How does a binder grip a surface where exposed backbone and small nonpolar patches are interleaved with charges of both signs? That is the problem at this site on a bacterial ABM domain-containing protein, where a helix leads into a strand.

The target sequence is: MIARMWRGIATQERANEYVKHLQHSVFPELRQIDGFKGVYLLRRNSSEDIEFLVLTLWESMDAIRKFAGENPEVAVVAPTARALFREYDAEVKHFEIVLNL

The starting binder is a nanobody: QVQLAETGGGLVQPGGARTLSCAASESINSLVSMGWYRQAPGKPRELVAEITPGGIATYGDSLKGRFTISRDNAANTVNLQMNNLAPEDTALYYCNAQKGRGRRIANYWGQGTQVTVSS

Folding the sequences together gives this model.
Amino acid sequence: MIARMWRGIATQERANEYVKHLQHSVFPELRQIDGFKGVYLLRRNSSEDIEFLVLTLWESMDAIRKFAGENPEVAVVAPTARALFREYDAEVKHFEIVLNL
Amino acid sequence: QVQLAETGGGLVQPGGARTLSCAASESINSLVSMGWYRQAPGKPRELVAEITPGGIATYGDSLKGRFTISRDNAANTVNLQMNNLAPEDTALYYCNAQKGRGRRIANYWGQGTQVTVSS
Repeated sequence: MIARMWRGIATQERANEYVKHLQHSVFPELRQIDGFKGVYLLRRNSSEDIEFLVLTLWESMDAIRKFAGENPEVAVVAPTARALFREYDAEVKHFEIVLNL
Repeated sequence: QVQLAETGGGLVQPGGARTLSCAASESINSLVSMGWYRQAPGKPRELVAEITPGGIATYGDSLKGRFTISRDNAANTVNLQMNNLAPEDTALYYCNAQKGRGRRIANYWGQGTQVTVSS
């Protein structure tokens, strides 16, 4: 099983817009893809910024390519979502899940 | 830190035209992209247009054919030509630049310039 990790740093003001974007526009699409296993949307507050970590879970890299295309390391982020961040990952990281309790 | 300065906003009649300009504090060729977003009161900020150093332009869904983004390398500006303006185009227009920072991209924004379309 593979974890796909994307990270971005949003302002306090924009953080809720990003959560709504994922819920409305991204997560429904992901749930229809064979081999998609789940998602964790993680948030960490700092003084002025909100760090988001999006961790999606997949059966295989082939399942990820159904979502991300032939270059799966390239992040899939709509322009309106990109605009919500001070900075964000241009490329994602993929991890093999070795242990899940 | 990339500094962006917008010019060209103001009041315009319906059906009119206006050009927005954005000057950047570093070479526009060193940025991942530059572009324009807009935000009307009570609405989310939306893409108007963006352009890469290679000249590839992307436009917002409802703006094709009326708006044109271009690069001026000599002036170090990115320009937005807006034609046939309508009241629904009234918004605060922001210049945006994206700069690579290792494996991340940083967003930079201008202060915004107001375009108001009224009869």

All structures and binding changes here come from calculations on predicted interfaces, with nothing measured. Numbering is sequential along each chain and follows no antibody scheme.

At the start, the binder's CDR3 lies along the target strand and the loop after it, with Arg103, Ile105 and Asn107 pairing backbone to backbone with target Ala90, Tyr88 and Arg86, respectively. Framework residues Tyr37, Leu47 and Trp109 cover Pro79 and Ala83 on the target helix, while Glu50 in CDR2 forms a salt bridge to target Arg82. Every mutation is in the binder, and each variant is built on and compared with the incumbent, the best design so far.

The first variant combines Ser30 to Asn, Met34 to Ile and Asn107 to Leu, and predicted binding is improved. Asn107 used its side chain to hydrogen bond to the backbone of target Arg82 and Phe85. Leucine gives up those bonds, keeps the backbone pairing and rests against target Tyr88. Covering that ring plausibly helps, since neither CDR1 position, 30 or 34, makes a lasting target contact, but the effects are not separated. All three mutations carry forward.

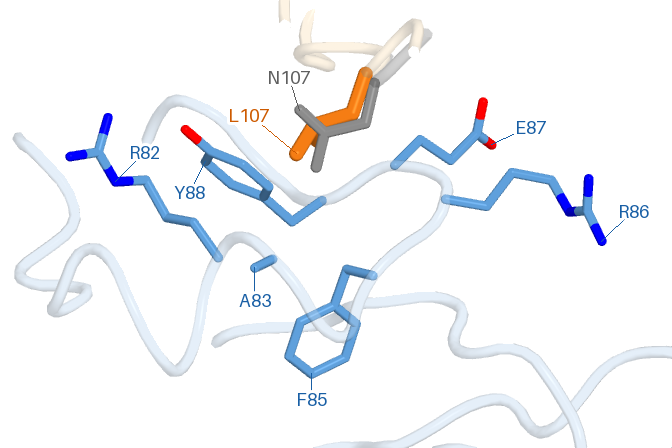
Asn107 to Leu near target Arg82, Phe85, Arg86 and Tyr88, with the old side chain gray, the new one orange and target residues blue. Only one of the repeated predictions is pictured each time, with dashes for its possible hydrogen bonds; the discussion ignores those that don't recur across predictions.

Gln98 to Leu, Arg103 to Ser and Ala106 to Arg, all in CDR3, are together expected to enhance affinity. Ala106 only grazed target Arg86 and Glu87, whereas the long, positive arginine forms a salt bridge with Glu87. Position 98 trades a hydrogen bond to target Tyr88 for packing against target Arg82, and Ser103 keeps the backbone bond. Either new contact could contribute, and this variant becomes the incumbent.

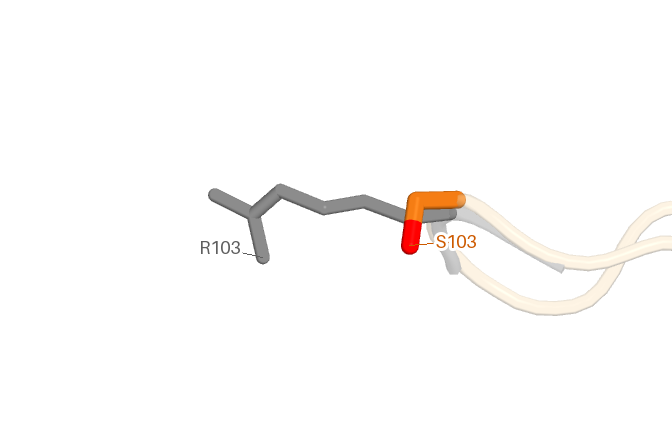
Arg103 to Ser, with no target residue near enough to be drawn.

With Leu98 to Ile and Arg106 to Tyr, computed binding goes down sharply. Isoleucine still touches target Arg82, but neutral tyrosine can only lie against target Glu87, and binder Arg104 loses its contact with target Tyr88. The missing salt bridge is the likeliest cause, although the altered branching at 98 may matter too. The incumbent stays.

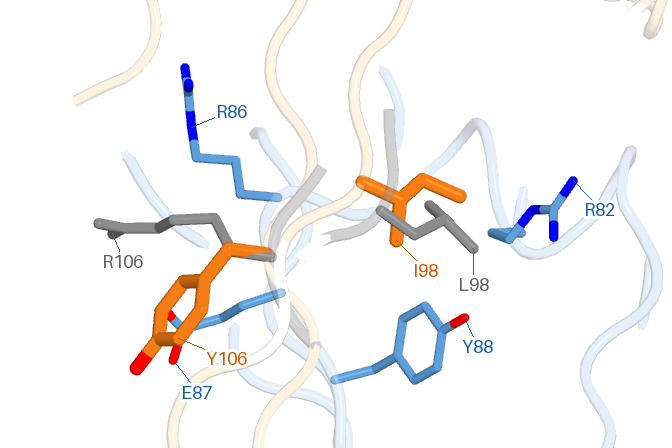
Arg106 to Tyr and Leu98 to Ile beside target Arg82, Arg86, Glu87 and Tyr88.

Ser103 to Asn with Arg104 to Lys is favored by the calculation. Asn103 retains the backbone bond to target Ala90 and also reaches target Glu91, touching it and hydrogen bonding to its backbone. Lys104 keeps the salt bridge to target Asp89 and remains near the like-charged target Arg7, but loses arginine's bridge to Glu87 and its packing against Glu87 and Tyr88. The gains at 103 may outweigh those losses. Both mutations join the incumbent.

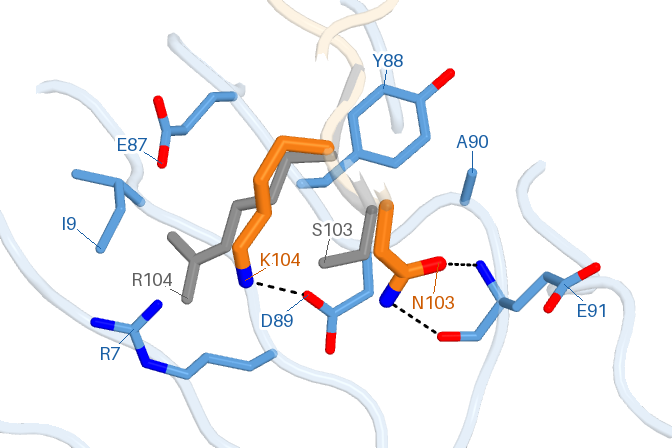
Arg104 to Lys and Ser103 to Asn with target Arg7, Glu87, Asp89, Ala90 and Glu91.

Asn103 to Leu plus Leu107 to Trp is predicted to destabilize the complex severely. No reliable bound arrangement emerges, so only the old contacts offer clues. Leucine cannot make asparagine's side-chain hydrogen bond to target Glu91, and tryptophan may be too large for the space beside target Tyr88.

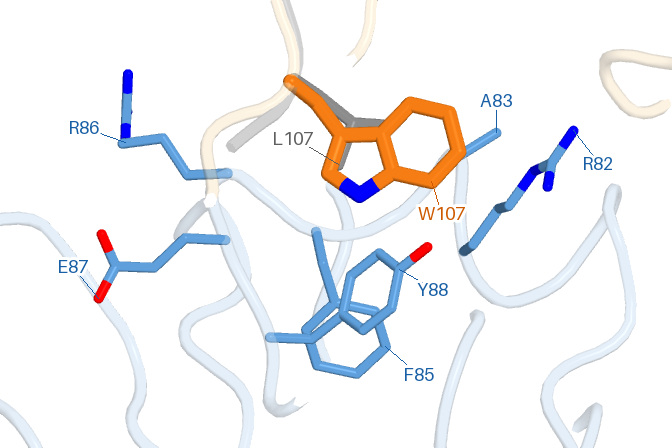
Leu107 to Trp, overlaid on the incumbent's pose, among target Arg82, Phe85, Arg86 and Tyr88.

For Glu50 to Thr, Lys104 to Glu and Leu107 to Gly, predicted binding is greatly reduced. The binder's placement becomes uncertain. The mutations remove the charge partners of target Arg82 and Asp89 as well as the side chain lying against target Tyr88, and any of these losses could be responsible.

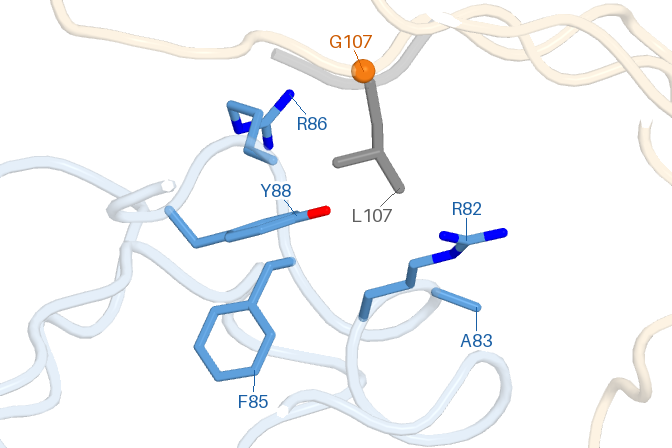
Leu107 to Gly, superimposed on the incumbent's pose, near target Arg82, Phe85 and Tyr88.

The combination of Leu98 to Asp, Lys104 to Leu and Ile105 to Trp is strongly disfavored. One might expect aspartate to pair with target Arg82, but there is no dependable structure to support that. Leucine cannot replace the salt bridge to target Asp89, and tryptophan may fit poorly where isoleucine met target Tyr88 and Ala90.

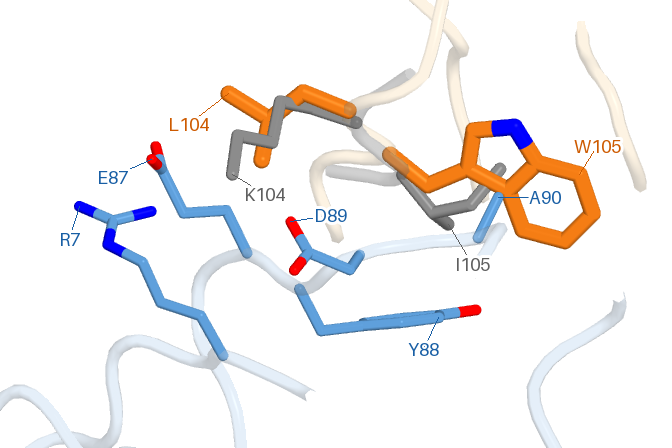
Ile105 to Trp and Lys104 to Leu beside target Arg7, Tyr88, Asp89 and Ala90.

Asn103 to Met, Lys104 to Gly and Ile105 to Gln send computed binding far down. The complex is too uncertain to inspect. The old side chains engaged the target from Tyr88 through Glu91, and glycine both removes a charge and may loosen a segment whose backbone pairs with the target.

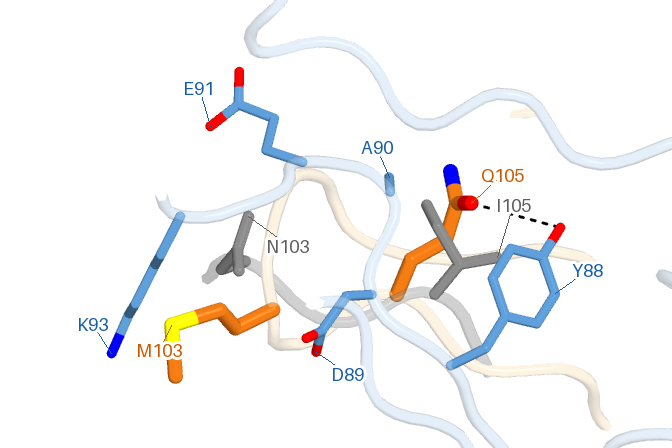
Asn103 to Met and Ile105 to Gln with target Tyr88, Asp89, Ala90 and Glu91.

A variant carrying Ile105 to Tyr, Arg106 to Phe and Leu107 to Tyr is expected to reduce affinity substantially. It settles into no convincing binding mode. Three consecutive rings may crowd the backbone pairing, and phenylalanine offers no positive charge to target Glu87.

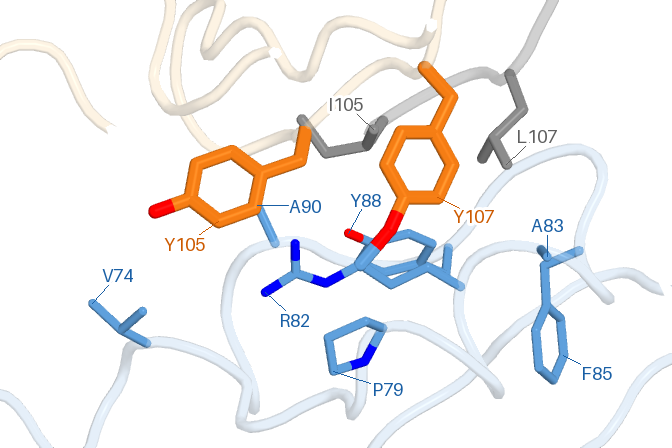
Leu107 to Tyr and Ile105 to Tyr near target Arg82, Phe85, Tyr88 and Ala90.

When Leu98 to Met accompanies Leu107 to Lys, predicted binding is much reduced. The new contacts cannot be assigned. Lysine puts a positive charge where leucine covered target Tyr88, close to target Arg82 and Arg86, which seems more disruptive than the conservative exchange at 98.

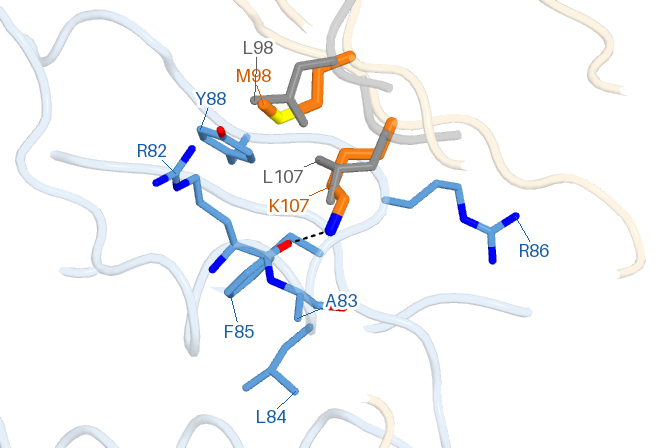
Leu107 to Lys and Leu98 to Met among target Arg82, Phe85, Arg86 and Tyr88.

Asn103 to Ser, Lys104 to Glu and Ile105 to Val are predicted to destabilize the complex greatly. No trustworthy geometry results. Serine already served at 103 in an earlier incumbent, so suspicion falls more on placing an acid next to target Asp89, although valine also offers less surface to target Tyr88 and Ala90.

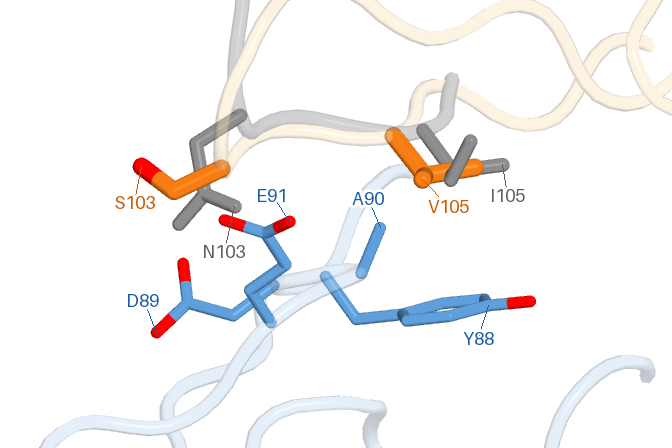
Ile105 to Val and Asn103 to Ser beside target Tyr88, Asp89, Ala90 and Glu91.

After Ile105 to Leu, Arg106 to Ser and Leu107 to Tyr, computed binding drops steeply. The binder cannot be positioned with confidence. Serine cannot supply the salt bridge to target Glu87, and tyrosine may overfill the spot that leucine occupied against target Tyr88.

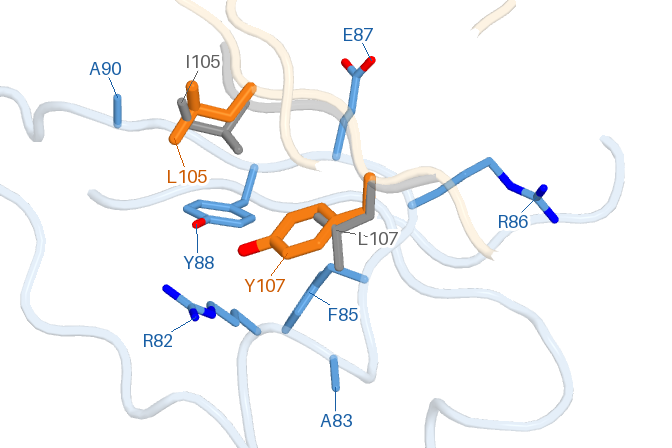
Ile105 to Leu and Leu107 to Tyr, laid over the incumbent's pose, with target Arg86, Tyr88 and Ala90.

Pairing Leu98 to Tyr with Ile105 to Thr is heavily disfavored by the calculation. The bound structure is unresolved even though every charged residue is retained. That suggests the nonpolar contacts matter too: threonine brings a hydroxyl to the patch on target Tyr88 and Ala90, while tyrosine adds bulk by target Arg82.

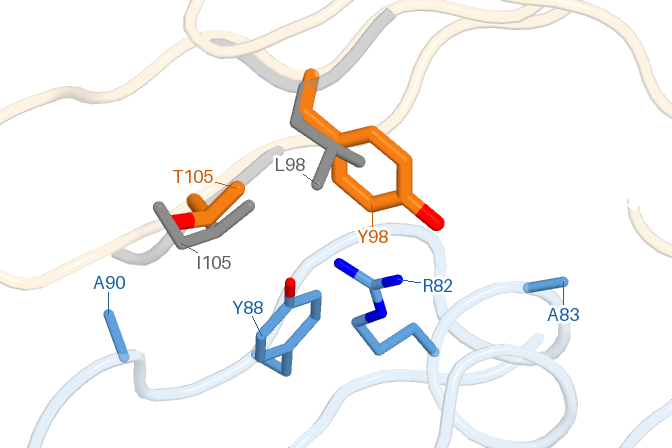
Ile105 to Thr and Leu98 to Tyr near target Arg82, Ala83, Tyr88 and Ala90.

Ile105 to Leu together with Arg106 to Gln is expected to reduce affinity sharply. Leucine preserves the backbone bond to target Tyr88 and the packing against Tyr88 and Ala90. Glutamine still touches target Glu87, but a hydrogen bond replaces the salt bridge. Binder Lys104 is also no longer close to target Arg7, which should if anything help. The lost charge at 106 is therefore the leading explanation, though it is not isolated.

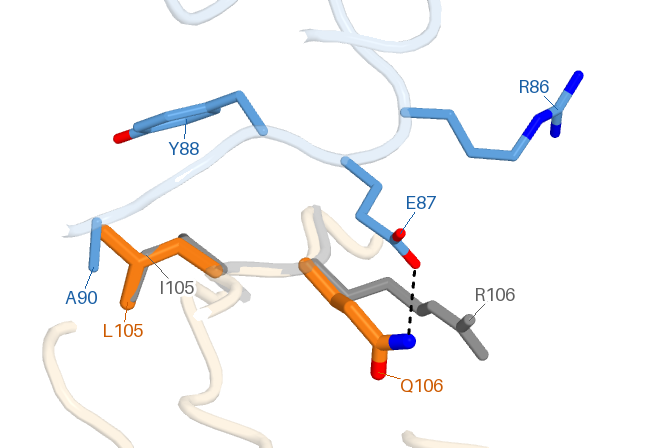
Ile105 to Leu and Arg106 to Gln with target Arg86, Glu87, Tyr88 and Ala90.

With Glu50 to Asp, Ile105 to Arg and Leu107 to Val, predicted binding is reduced. Yet Asp50 still bridges to target Arg82, Arg105 keeps isoleucine's contacts, and Val107 keeps its backbone bond while touching target Phe85, Arg86 and Tyr88. Binder Leu98 gains contact with target Tyr88, and binder Lys104 touches target Glu87 and is no longer near Arg7. These contacts do not explain the decline.

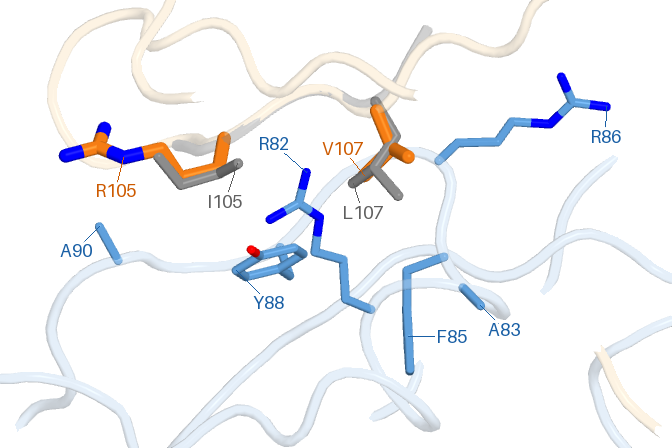
Leu107 to Val and Ile105 to Arg among target Phe85, Arg86, Tyr88 and Ala90.

Leu98 to Pro, Asn103 to Tyr and Arg106 to Phe lower computed binding by a wide margin. Proline still meets target Arg82, but Tyr103 loses both interactions with target Glu91, and Phe106 touches target Glu87 without a salt bridge. Binder Tyr37 also loses a hydrogen bond to Arg82. A new contact between binder Leu107 and target Phe85 apparently cannot offset these polar losses.

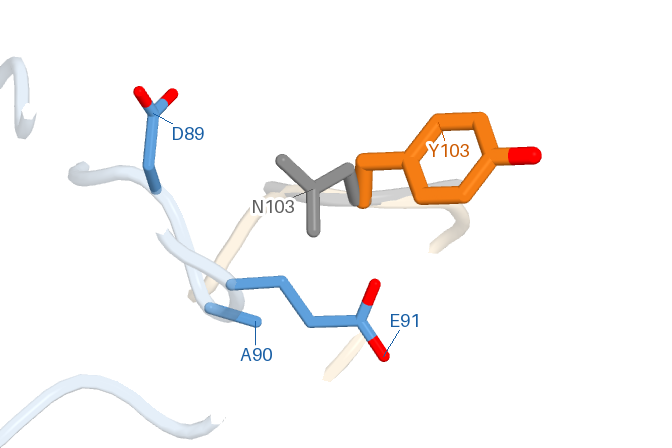
Asn103 to Tyr beside target Asp89, Ala90 and Glu91.

Introducing Lys104 to Glu, Arg106 to Glu and Leu107 to Trp is predicted to destabilize the complex drastically. There is no credible bound model to examine. The former partners of target Asp89 and Glu87 are now acids themselves, so repulsion is likely, perhaps compounded by the bulk at 107.

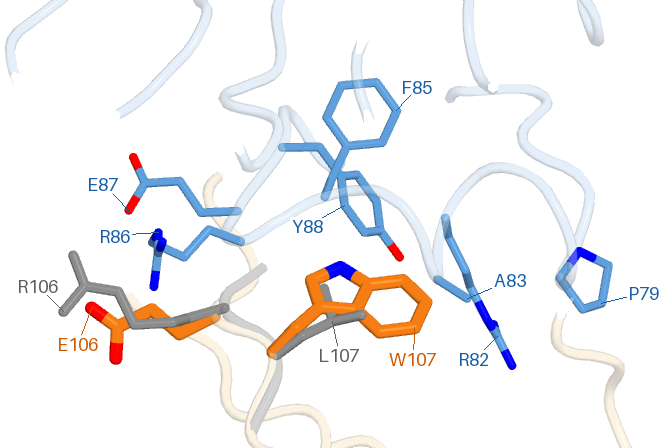
Leu107 to Trp and Arg106 to Glu, overlaid on the incumbent's pose, near target Arg82, Arg86, Glu87 and Tyr88.

For Asn103 to Gly, Lys104 to Leu and Leu107 to Tyr, computed binding falls a long way. The binding mode is again undetermined. Plausible costs are the loss of side-chain bonds to target Glu91 and Asp89 and the addition of a large ring beside target Tyr88.

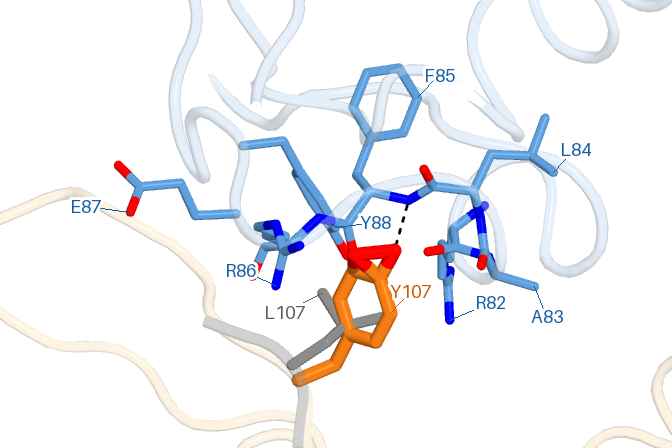
Leu107 to Tyr among target Arg82, Phe85, Arg86 and Tyr88.

The best design overall is the fourth variant, whose predicted binding is greatly improved over the start and whose interface is modelled with confidence. Its net mutations are Ser30 to Asn, Met34 to Ile, Gln98 to Leu, Arg103 to Asn, Arg104 to Lys, Ala106 to Arg and Asn107 to Leu.

Its sequence is: QVQLAETGGGLVQPGGARTLSCAASESINNLVSIGWYRQAPGKPRELVAEITPGGIATYGDSLKGRFTISRDNAANTVNLQMNNLAPEDTALYYCNALKGRGNKIRLYWGQGTQVTVSS

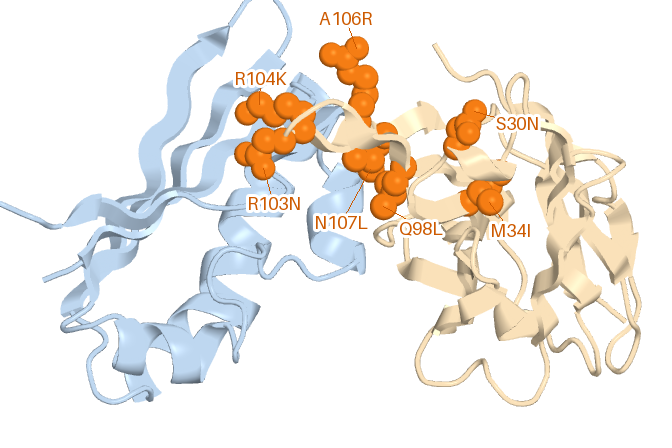
The whole final complex, with the target pale blue, the binder pale orange and side chains that differ from the start as orange spheres.

The predictions favor a CDR3 that pairs its backbone with target Arg86, Tyr88 and Ala90 while alternating its side-chain chemistry, as suits an extended chain whose neighboring residues point opposite ways. Positive residues at binder positions 104 and 106 meet target Asp89 and Glu87, and medium-sized aliphatic ones, Ile105 and Leu107, cover target Tyr88. On either side, the favored binder has Asn103 bonding to the backbone of target Glu91 and Leu98 against target Arg82. It also keeps Glu50 paired with that arginine and its framework over target Pro79 and Ala83.

The calculations disfavor variants that neutralize or reverse the charge at 104 or 106, put aromatic rings into these CDR3 positions, place small or neutral polar residues at 105, or use glycine or lysine at 107. Because the mutations always come in groups, this overall pattern is better supported than any single substitution.